Student: The target is the alpha-glucosidase C-terminal domain-containing protein from Jeotgalibaca porci.

Target sequence: NVEKEIADGKIFPYYQKLIQLRKEMPLISDGSYKGILLDDKEVYAYVREKDGQRLLVLNHFYGTDYTLTLPEEYVDEAAEVVIGNYETACLQKEMTLRPYETVAFLLK

Starting minibinder: MSLERILREIRRAAERIEEDAEEDGEPSNPAAYLELATFFVLFIASEEGLPTDELKALMRALLKDFIRLYEADEEAREIIREVRRRVDR

A model of the two together, with the target as the first chain:
């Protein structure tokens, strides 16, 4: 199955990327944890903080598109994507998270 | 890749992260552990097109492992609660 072979060929590099990210970023390995969007049933979200830097993480546990409205305090269209399972993402007020989307933004 | 193989690989990765942290004299951060496992699970789920019930089963299995490792940690208890709200429904 060509699609399965392509997916399998991506798994090892992604795993290596995650291990490297943990080693390179104290924010990921040692940052604090604060849950956000606590009333949302589809999205598991939180903020990590260390040394004045903040990482916002969104995890979508469902296999459909899901549109959420971010509280204004977390909107940061200049935020850089640190890691995500889709090629592009933007931290904007109205977000459509794609199936099983996980993405981490470094807040400015 | 079957669900059992996926889970085995995720557990192997998690164990390596814990071993590296212990060797460096740094305790594992509960948020770091589950965060990286979750990133990996969701990546696989999106690449394989897993049904949501299969994703939830993977997350529940990982949560059991997480509980065994971190149940005494106050931050971990909050994480467990919030993940459980999304995967136990």
């Amino acid at each position: 199955n060509v699609e399965k072979e392509i997916a399998d060929g991506k798994i090892f590099p992604y795993y290596q990327k995650l291990i490297q990210l943990r080693k390179e970023m104290p924010l990921i390995s040692d940052g604090s944890y604060k849950g956000i969007l606590l009333d949302d049933k589809e999205v598991y979200a939180y903020v990590r903080e260390k040394d004045g830097q903040r990482l916002l993480v969104l995890n979508h546990f469902y296999g459909t598109d899901y549109t959420l409205t971010l509280p204004e305090e977390y909107v940061d269209e200049a935020a850089e994507v640190v890691i995500g399972n889709y090629e592009t993402a933007c931290l904007q007020k109205e977000m459509t998270l794609r199936p099983y989307e996980t993405v981490a933004f470094l807040l400015k | 890749m079957s669900l059992e193989r996926i889970l085995r690989e995720i557990r192997r990765a998690a164990e390596r992260i814990e071993e590296d942290a212990e060797e460096d004299g740094e305790p594992s951060n509960p948020a770091a552990y589950l965060e990286l496992a979750t990133f990996f699970v969701l990546f696989i789920a999106s690449e394989e097109g897993l049904p949501t019930d299969e994703l939830k089963a993977l997350m529940r299995a990982l949560l059991k492992d997480f509980i065994r490792l971190y149940e005494a940690d106050e931050e971990a208890r909050e994480i467990i609660r919030e993940v459980r709200r999304r995967v136990d429904r």

Tutor: All structures and binding effects here are predictions, not measurements.

Student: How does E35->H + L42->N in the binder affect binding?

Tutor: Predicted binding suffers greatly. H35 loses the salt bridge to target R48, and polar N42 gives up leucine's packing against target N59 and Y100. Either could be responsible. The starting design remains the reference, the best so far, which only an improvement replaces.

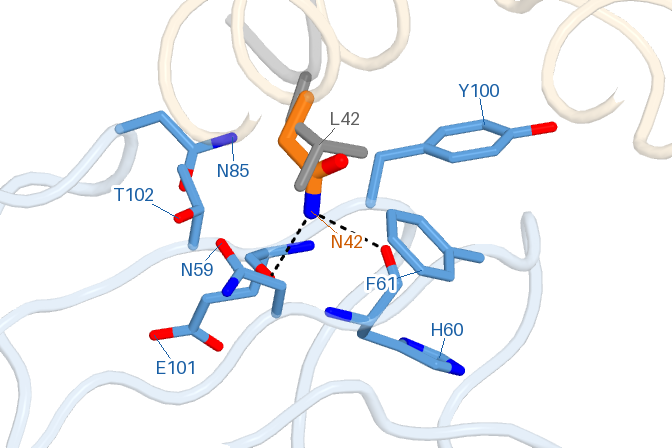
L42->N, with the old side chain gray, the new one orange, and target residues including N59, F61 and Y100 blue. Dashes in these pictures mark polar contacts in a single prediction; a bond that most other predictions lack is treated as absent in the text.

Student: What is the binding outcome of N29->D + R85->K?

Tutor: Binding is predicted to be impaired. D29 loses asparagine's hydrogen bond to the target's G31 backbone, perhaps because aspartate's side chain cannot donate one. Position 85 only grazes target L38 either way.

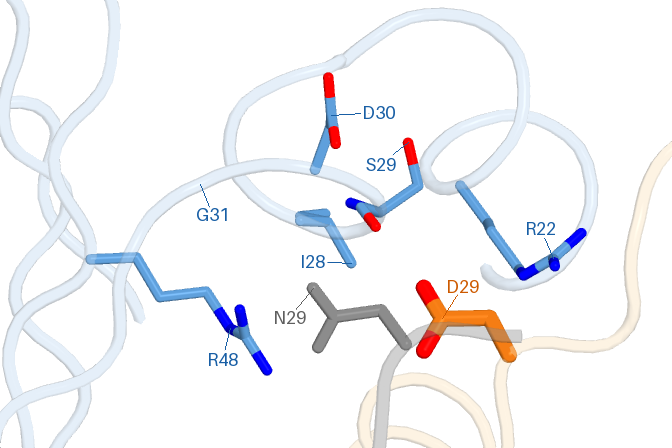
N29->D beside target S29, D30 and G31.

Student: Is N29->L + E35->Q an improvement over the reference?

Tutor: No, it's a large predicted step backward. L29 rests against target D30 without the G31 bond. Q35 keeps its hydrogen bond to target Y46 but loses the R48 salt bridge. The effects aren't separated.

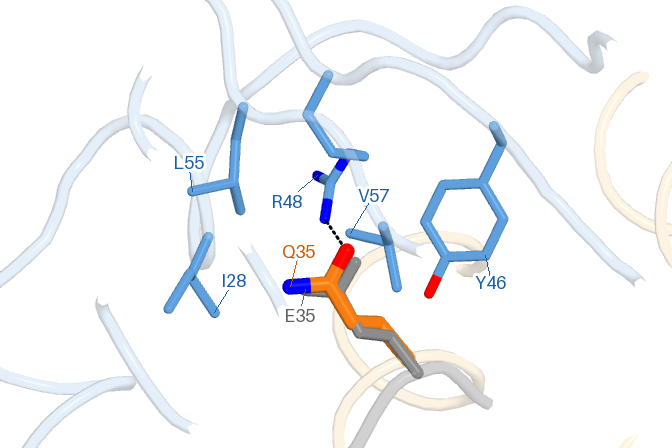
E35->Q beside target Y46 and R48.

Student: Is L36->W + A45->H predicted to bind more strongly?

Tutor: No, much more weakly. Position 36 moves from target R22 and I28 to Y15 and L18, while 45 stays against target Y100. Both side chains grow and nearby binder residues lose contacts, which suggests crowding.

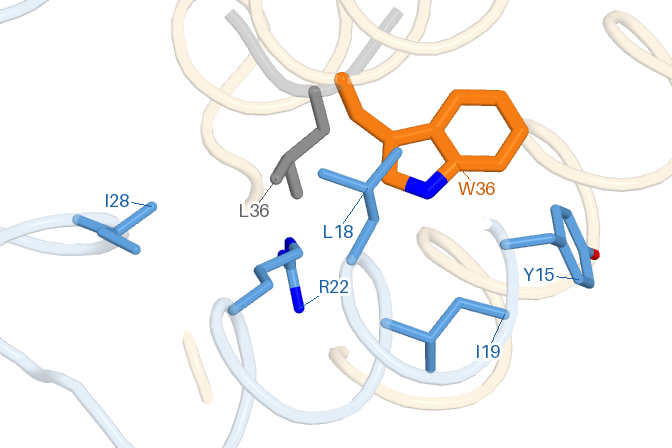
L36->W among target Y15, L18, R22 and I28.

Student: What effect does E48->G + R85->K have?

Tutor: An unfavourable one on predicted binding. G48 removes a like charge near target D8, but glycine may destabilise the binder's second helix. K85 merely brushes target L38 and K41.

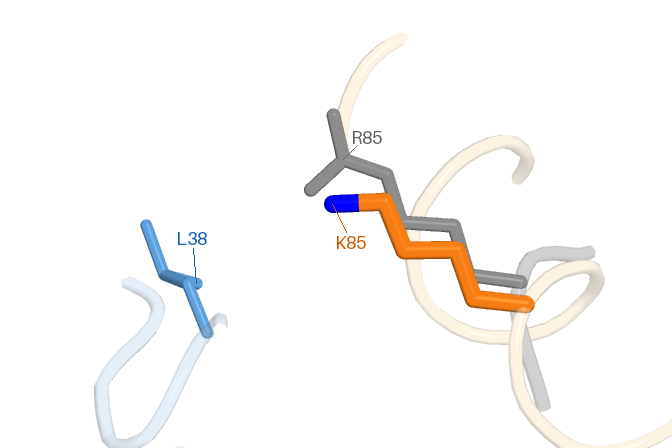
R85->K near target L38.

Student: Characterise the outcome of L42->K + A45->V.

Tutor: Predicted binding is severely impaired. No reliable pose emerges, so the new contacts are unknown. Plausibly, lysine buries a charge where leucine meets target F61, Y100 and T102, though valine beside Y100 may contribute.

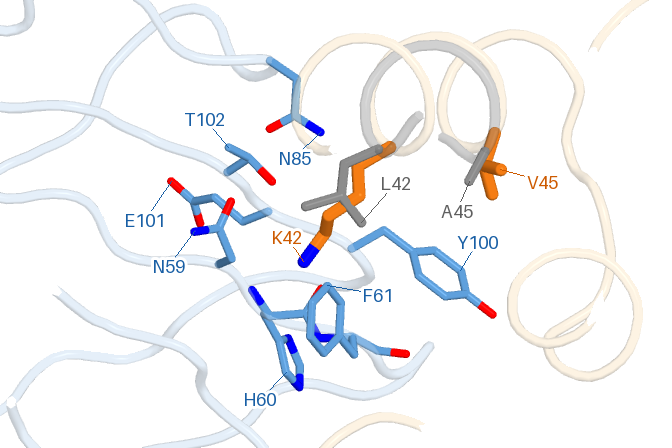
L42->K + A45->V with target F61, Y100 and T102.

Student: Does L55->N + R86->Q improve on the reference?

Tutor: No, it's predicted to be far worse. Binder N55 loses leucine's packing against target F61 and Y100. Q86 still touches F61, but lacks the longer arginine's hydrogen bonds to the target backbone at L37, D40 and V43.

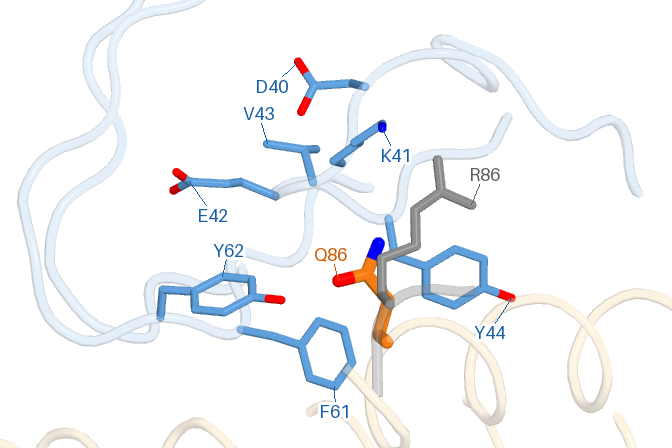
R86->Q near target D40, V43 and F61.

Student: Should we expect stronger binding from E47->Y + R86->W?

Tutor: No, much weaker binding is expected. Y47 touches target K10 without the former salt bridge. W86 lies against target K41, V43 and F61, but that packing probably cannot replace arginine's hydrogen bonds to the backbone.

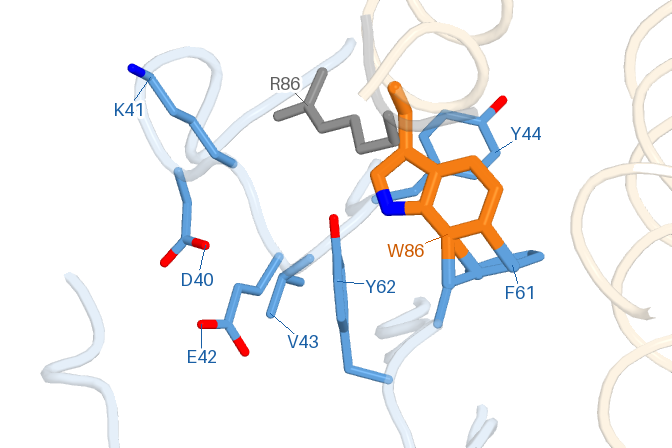
R86->W near target K41, V43 and F61.

Student: How does D24->A + L36->F affect binding?

Tutor: Favourably: predicted binding improves, making this the reference. F36 exchanges target R22 and I28 for Y15, L18 and I19, a hydrophobic helix face that may suit a phenyl ring. Position 24 has no lasting target contact either way, though alanine could stabilise its helix.

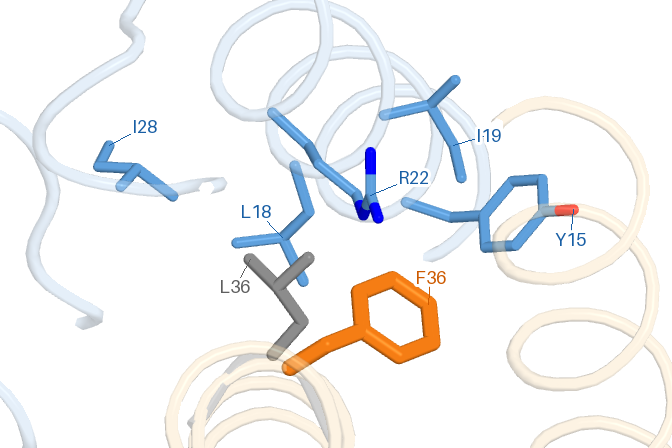
L36->F among target Y15, L18 and I19.

Student: What is the outcome of E26->L + K56->H?

Tutor: Improved binding is predicted, and both carry forward. Where glutamate only skims target R22, L26 packs against R22, K23 and S29, and binder E18 gains a salt bridge to R22. H56 stays against target Y62, shifting its hydrogen bond to the F61 backbone. Either substitution could explain the gain.

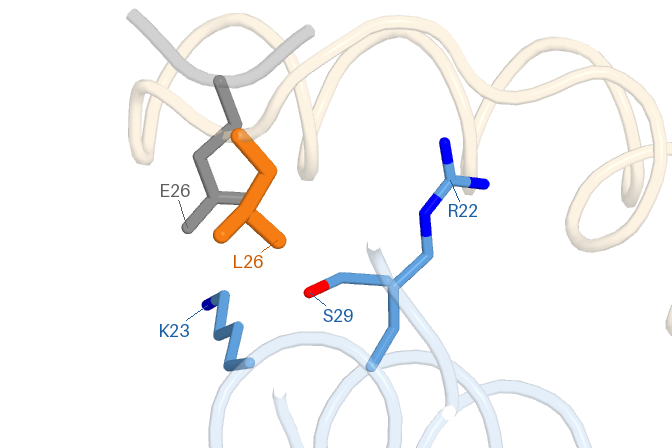
E26->L by target R22, K23 and S29, with the old binder overlaid on the new pose.

Student: Is A32->P + F36->G an improvement?

Tutor: No, it's a major predicted setback. G36 loses the ring's packing, in this reference against target L18, R22 and I28, and position 32 shifts from target R22 to S29. Proline and glycine may also unsettle the helix.

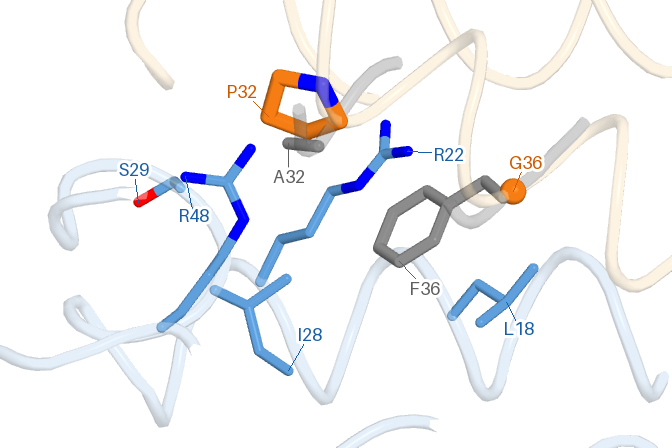
A32->P + F36->G near target L18, R22, I28 and S29.

Student: Is F39->M + F43->A predicted to bind more strongly?

Tutor: Yes, and it becomes the reference. M39 keeps target L18, I83 and T102, trading Y14 and G84 for V57. A43 keeps target Y14 but leaves K10. A flexible chain and a small neighbour may fit here better than two rigid rings.

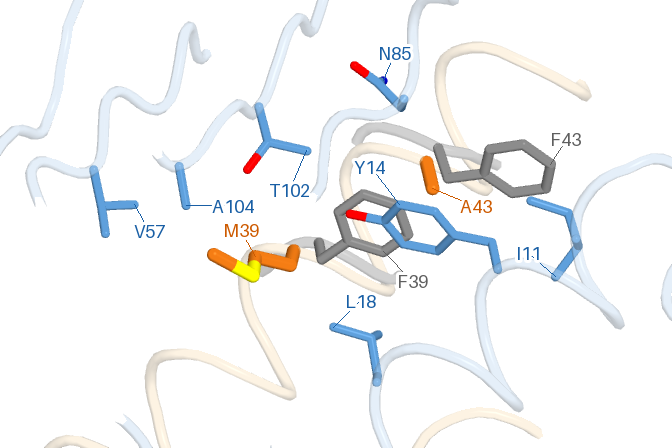
F39->M + F43->A among target Y14, L18, V57 and T102.

Student: Characterise the effect of A32->V + S46->R.

Tutor: Unfavourable: modelled binding suffers. V32 adds target I28 and S29, while R46 adds target Y86 and a hydrogen bond to the N85 backbone. Binder N29, A31 and F36 lose contacts, however, so the added bulk may disturb the surrounding fit.

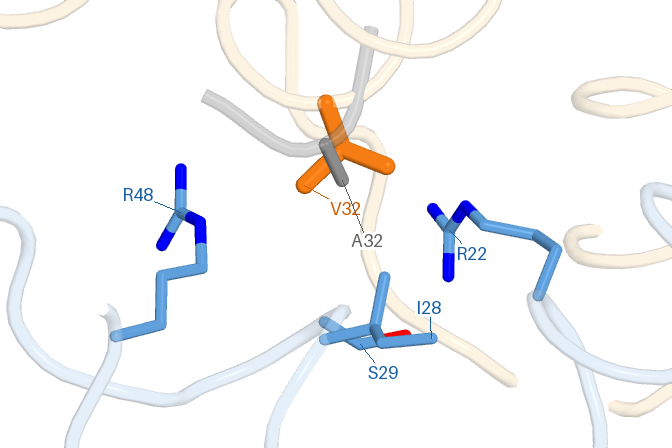
A32->V beside target R22, I28 and S29.

Student: How does I17->L + E35->Q turn out?

Tutor: Predicted binding is essentially unchanged, so the reference stays. L17 touches target I19 and R22, as isoleucine does. Q35 stays against target Y46, without that hydrogen bond, and hydrogen-bonds to R48 in place of the salt bridge. The charge seems dispensable here, which casts suspicion on N29->L in the earlier pairing, although the reference differs.

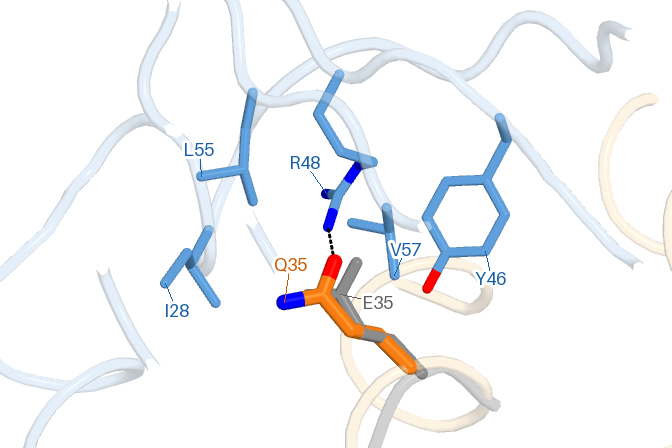
E35->Q with target Y46, R48 and V57.

Student: Does R5->E + F40->L beat the reference?

Tutor: No, it's predicted to be on par. Position 5 has no persistent target contact with either charge. L40 loses target I11 but retains Y15 and L18, apparently enough hydrophobic packing.

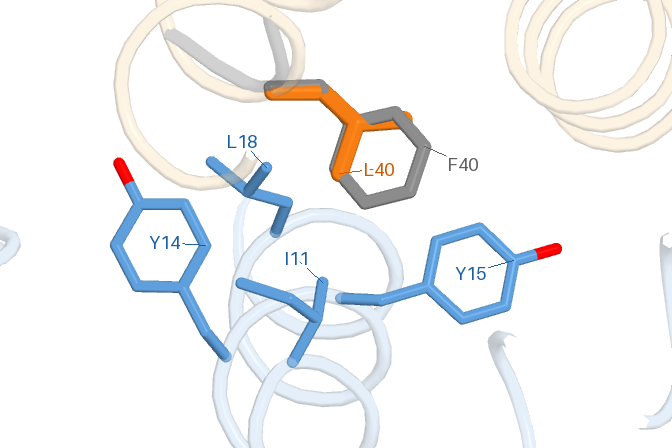
F40->L among target I11, Y15 and L18.

Student: Is I6->E + A43->L expected to bind more strongly?

Tutor: No, more weakly. L43 adds target I11 alongside Y14, but binder I44 and E47 lose I11, suggesting that leucine displaces them. Binder position 6 makes no regular target contact, though glutamate there might disturb the fold.

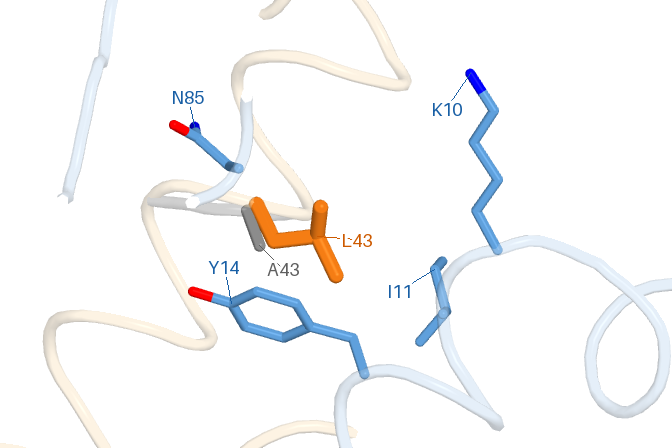
A43->L beside target I11 and Y14.

Student: What effect does E9->L + E47->T have?

Tutor: A neutral one on predicted binding, so neither is kept. L9 adds target E5 to its contacts with V2 and I6, and T47 touches target I11 as glutamate does. Neither charge appears essential.

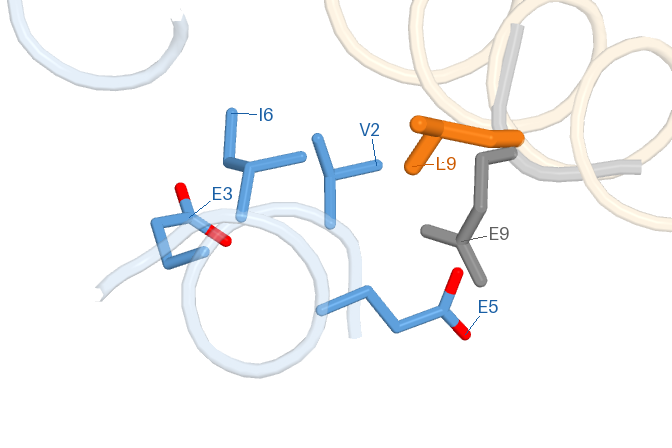
E9->L near target V2, E5 and I6.

Student: And the outcome of R12->Q + I17->F?

Tutor: Computed binding is about the same, and the reference holds. Neither residue at 12 engages the target consistently, and F17 keeps target I19 and R22, a patch that seems to accept various hydrophobic shapes.

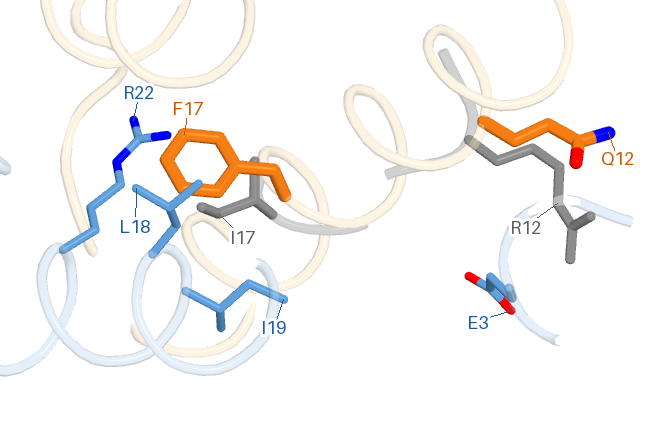
R12->Q + I17->F with target E3, L18, I19 and R22.

Student: Which design is best overall?

Tutor: The one carrying D24->A + E26->L + L36->F + F39->M + F43->A + K56->H. It is predicted to bind far better than the start, with a confidently modelled interface.

Final sequence: MSLERILREIRRAAERIEEDAEEAGLPSNPAAYLEFATMFVLAIASEEGLPTDELHALMRALLKDFIRLYEADEEAREIIREVRRRVDR

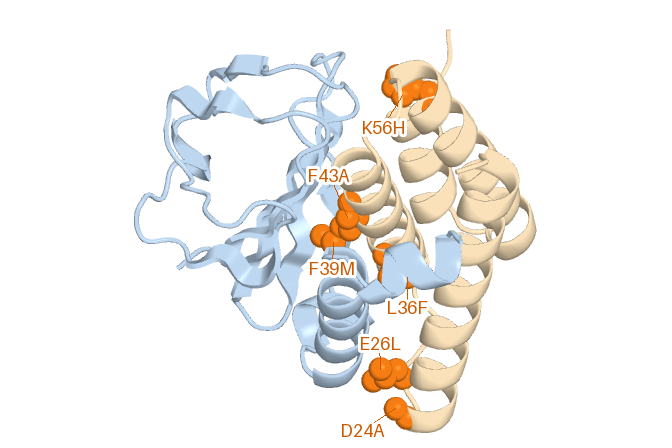
The final complex, with the target pale blue, the binder pale orange and the substituted side chains as orange spheres.

Student: What does this target want from a binder?

Tutor: The predictions favour a fitted hydrophobic face on the binder's second helix: phenylalanine at 36 and phenylalanine or leucine at 40 against target Y15 and L18, methionine at 39 towards target V57 and I83, leucine at 42 against target F61 and Y100, and a small residue at 43.

Around that face, they favour leucines at binder positions 26 and 55, asparagine at 29, histidine at 56, glutamate or glutamine at 35 to partner target R48, and arginine at 86 to hydrogen-bond to the target backbone.

They disfavour polar replacements at binder positions 42 and 55, glycine or proline in the second helix, tryptophan at 36, and extra bulk at 32, 43, 45 or 46. Since the substitutions come in pairs, each single-position preference remains an inference.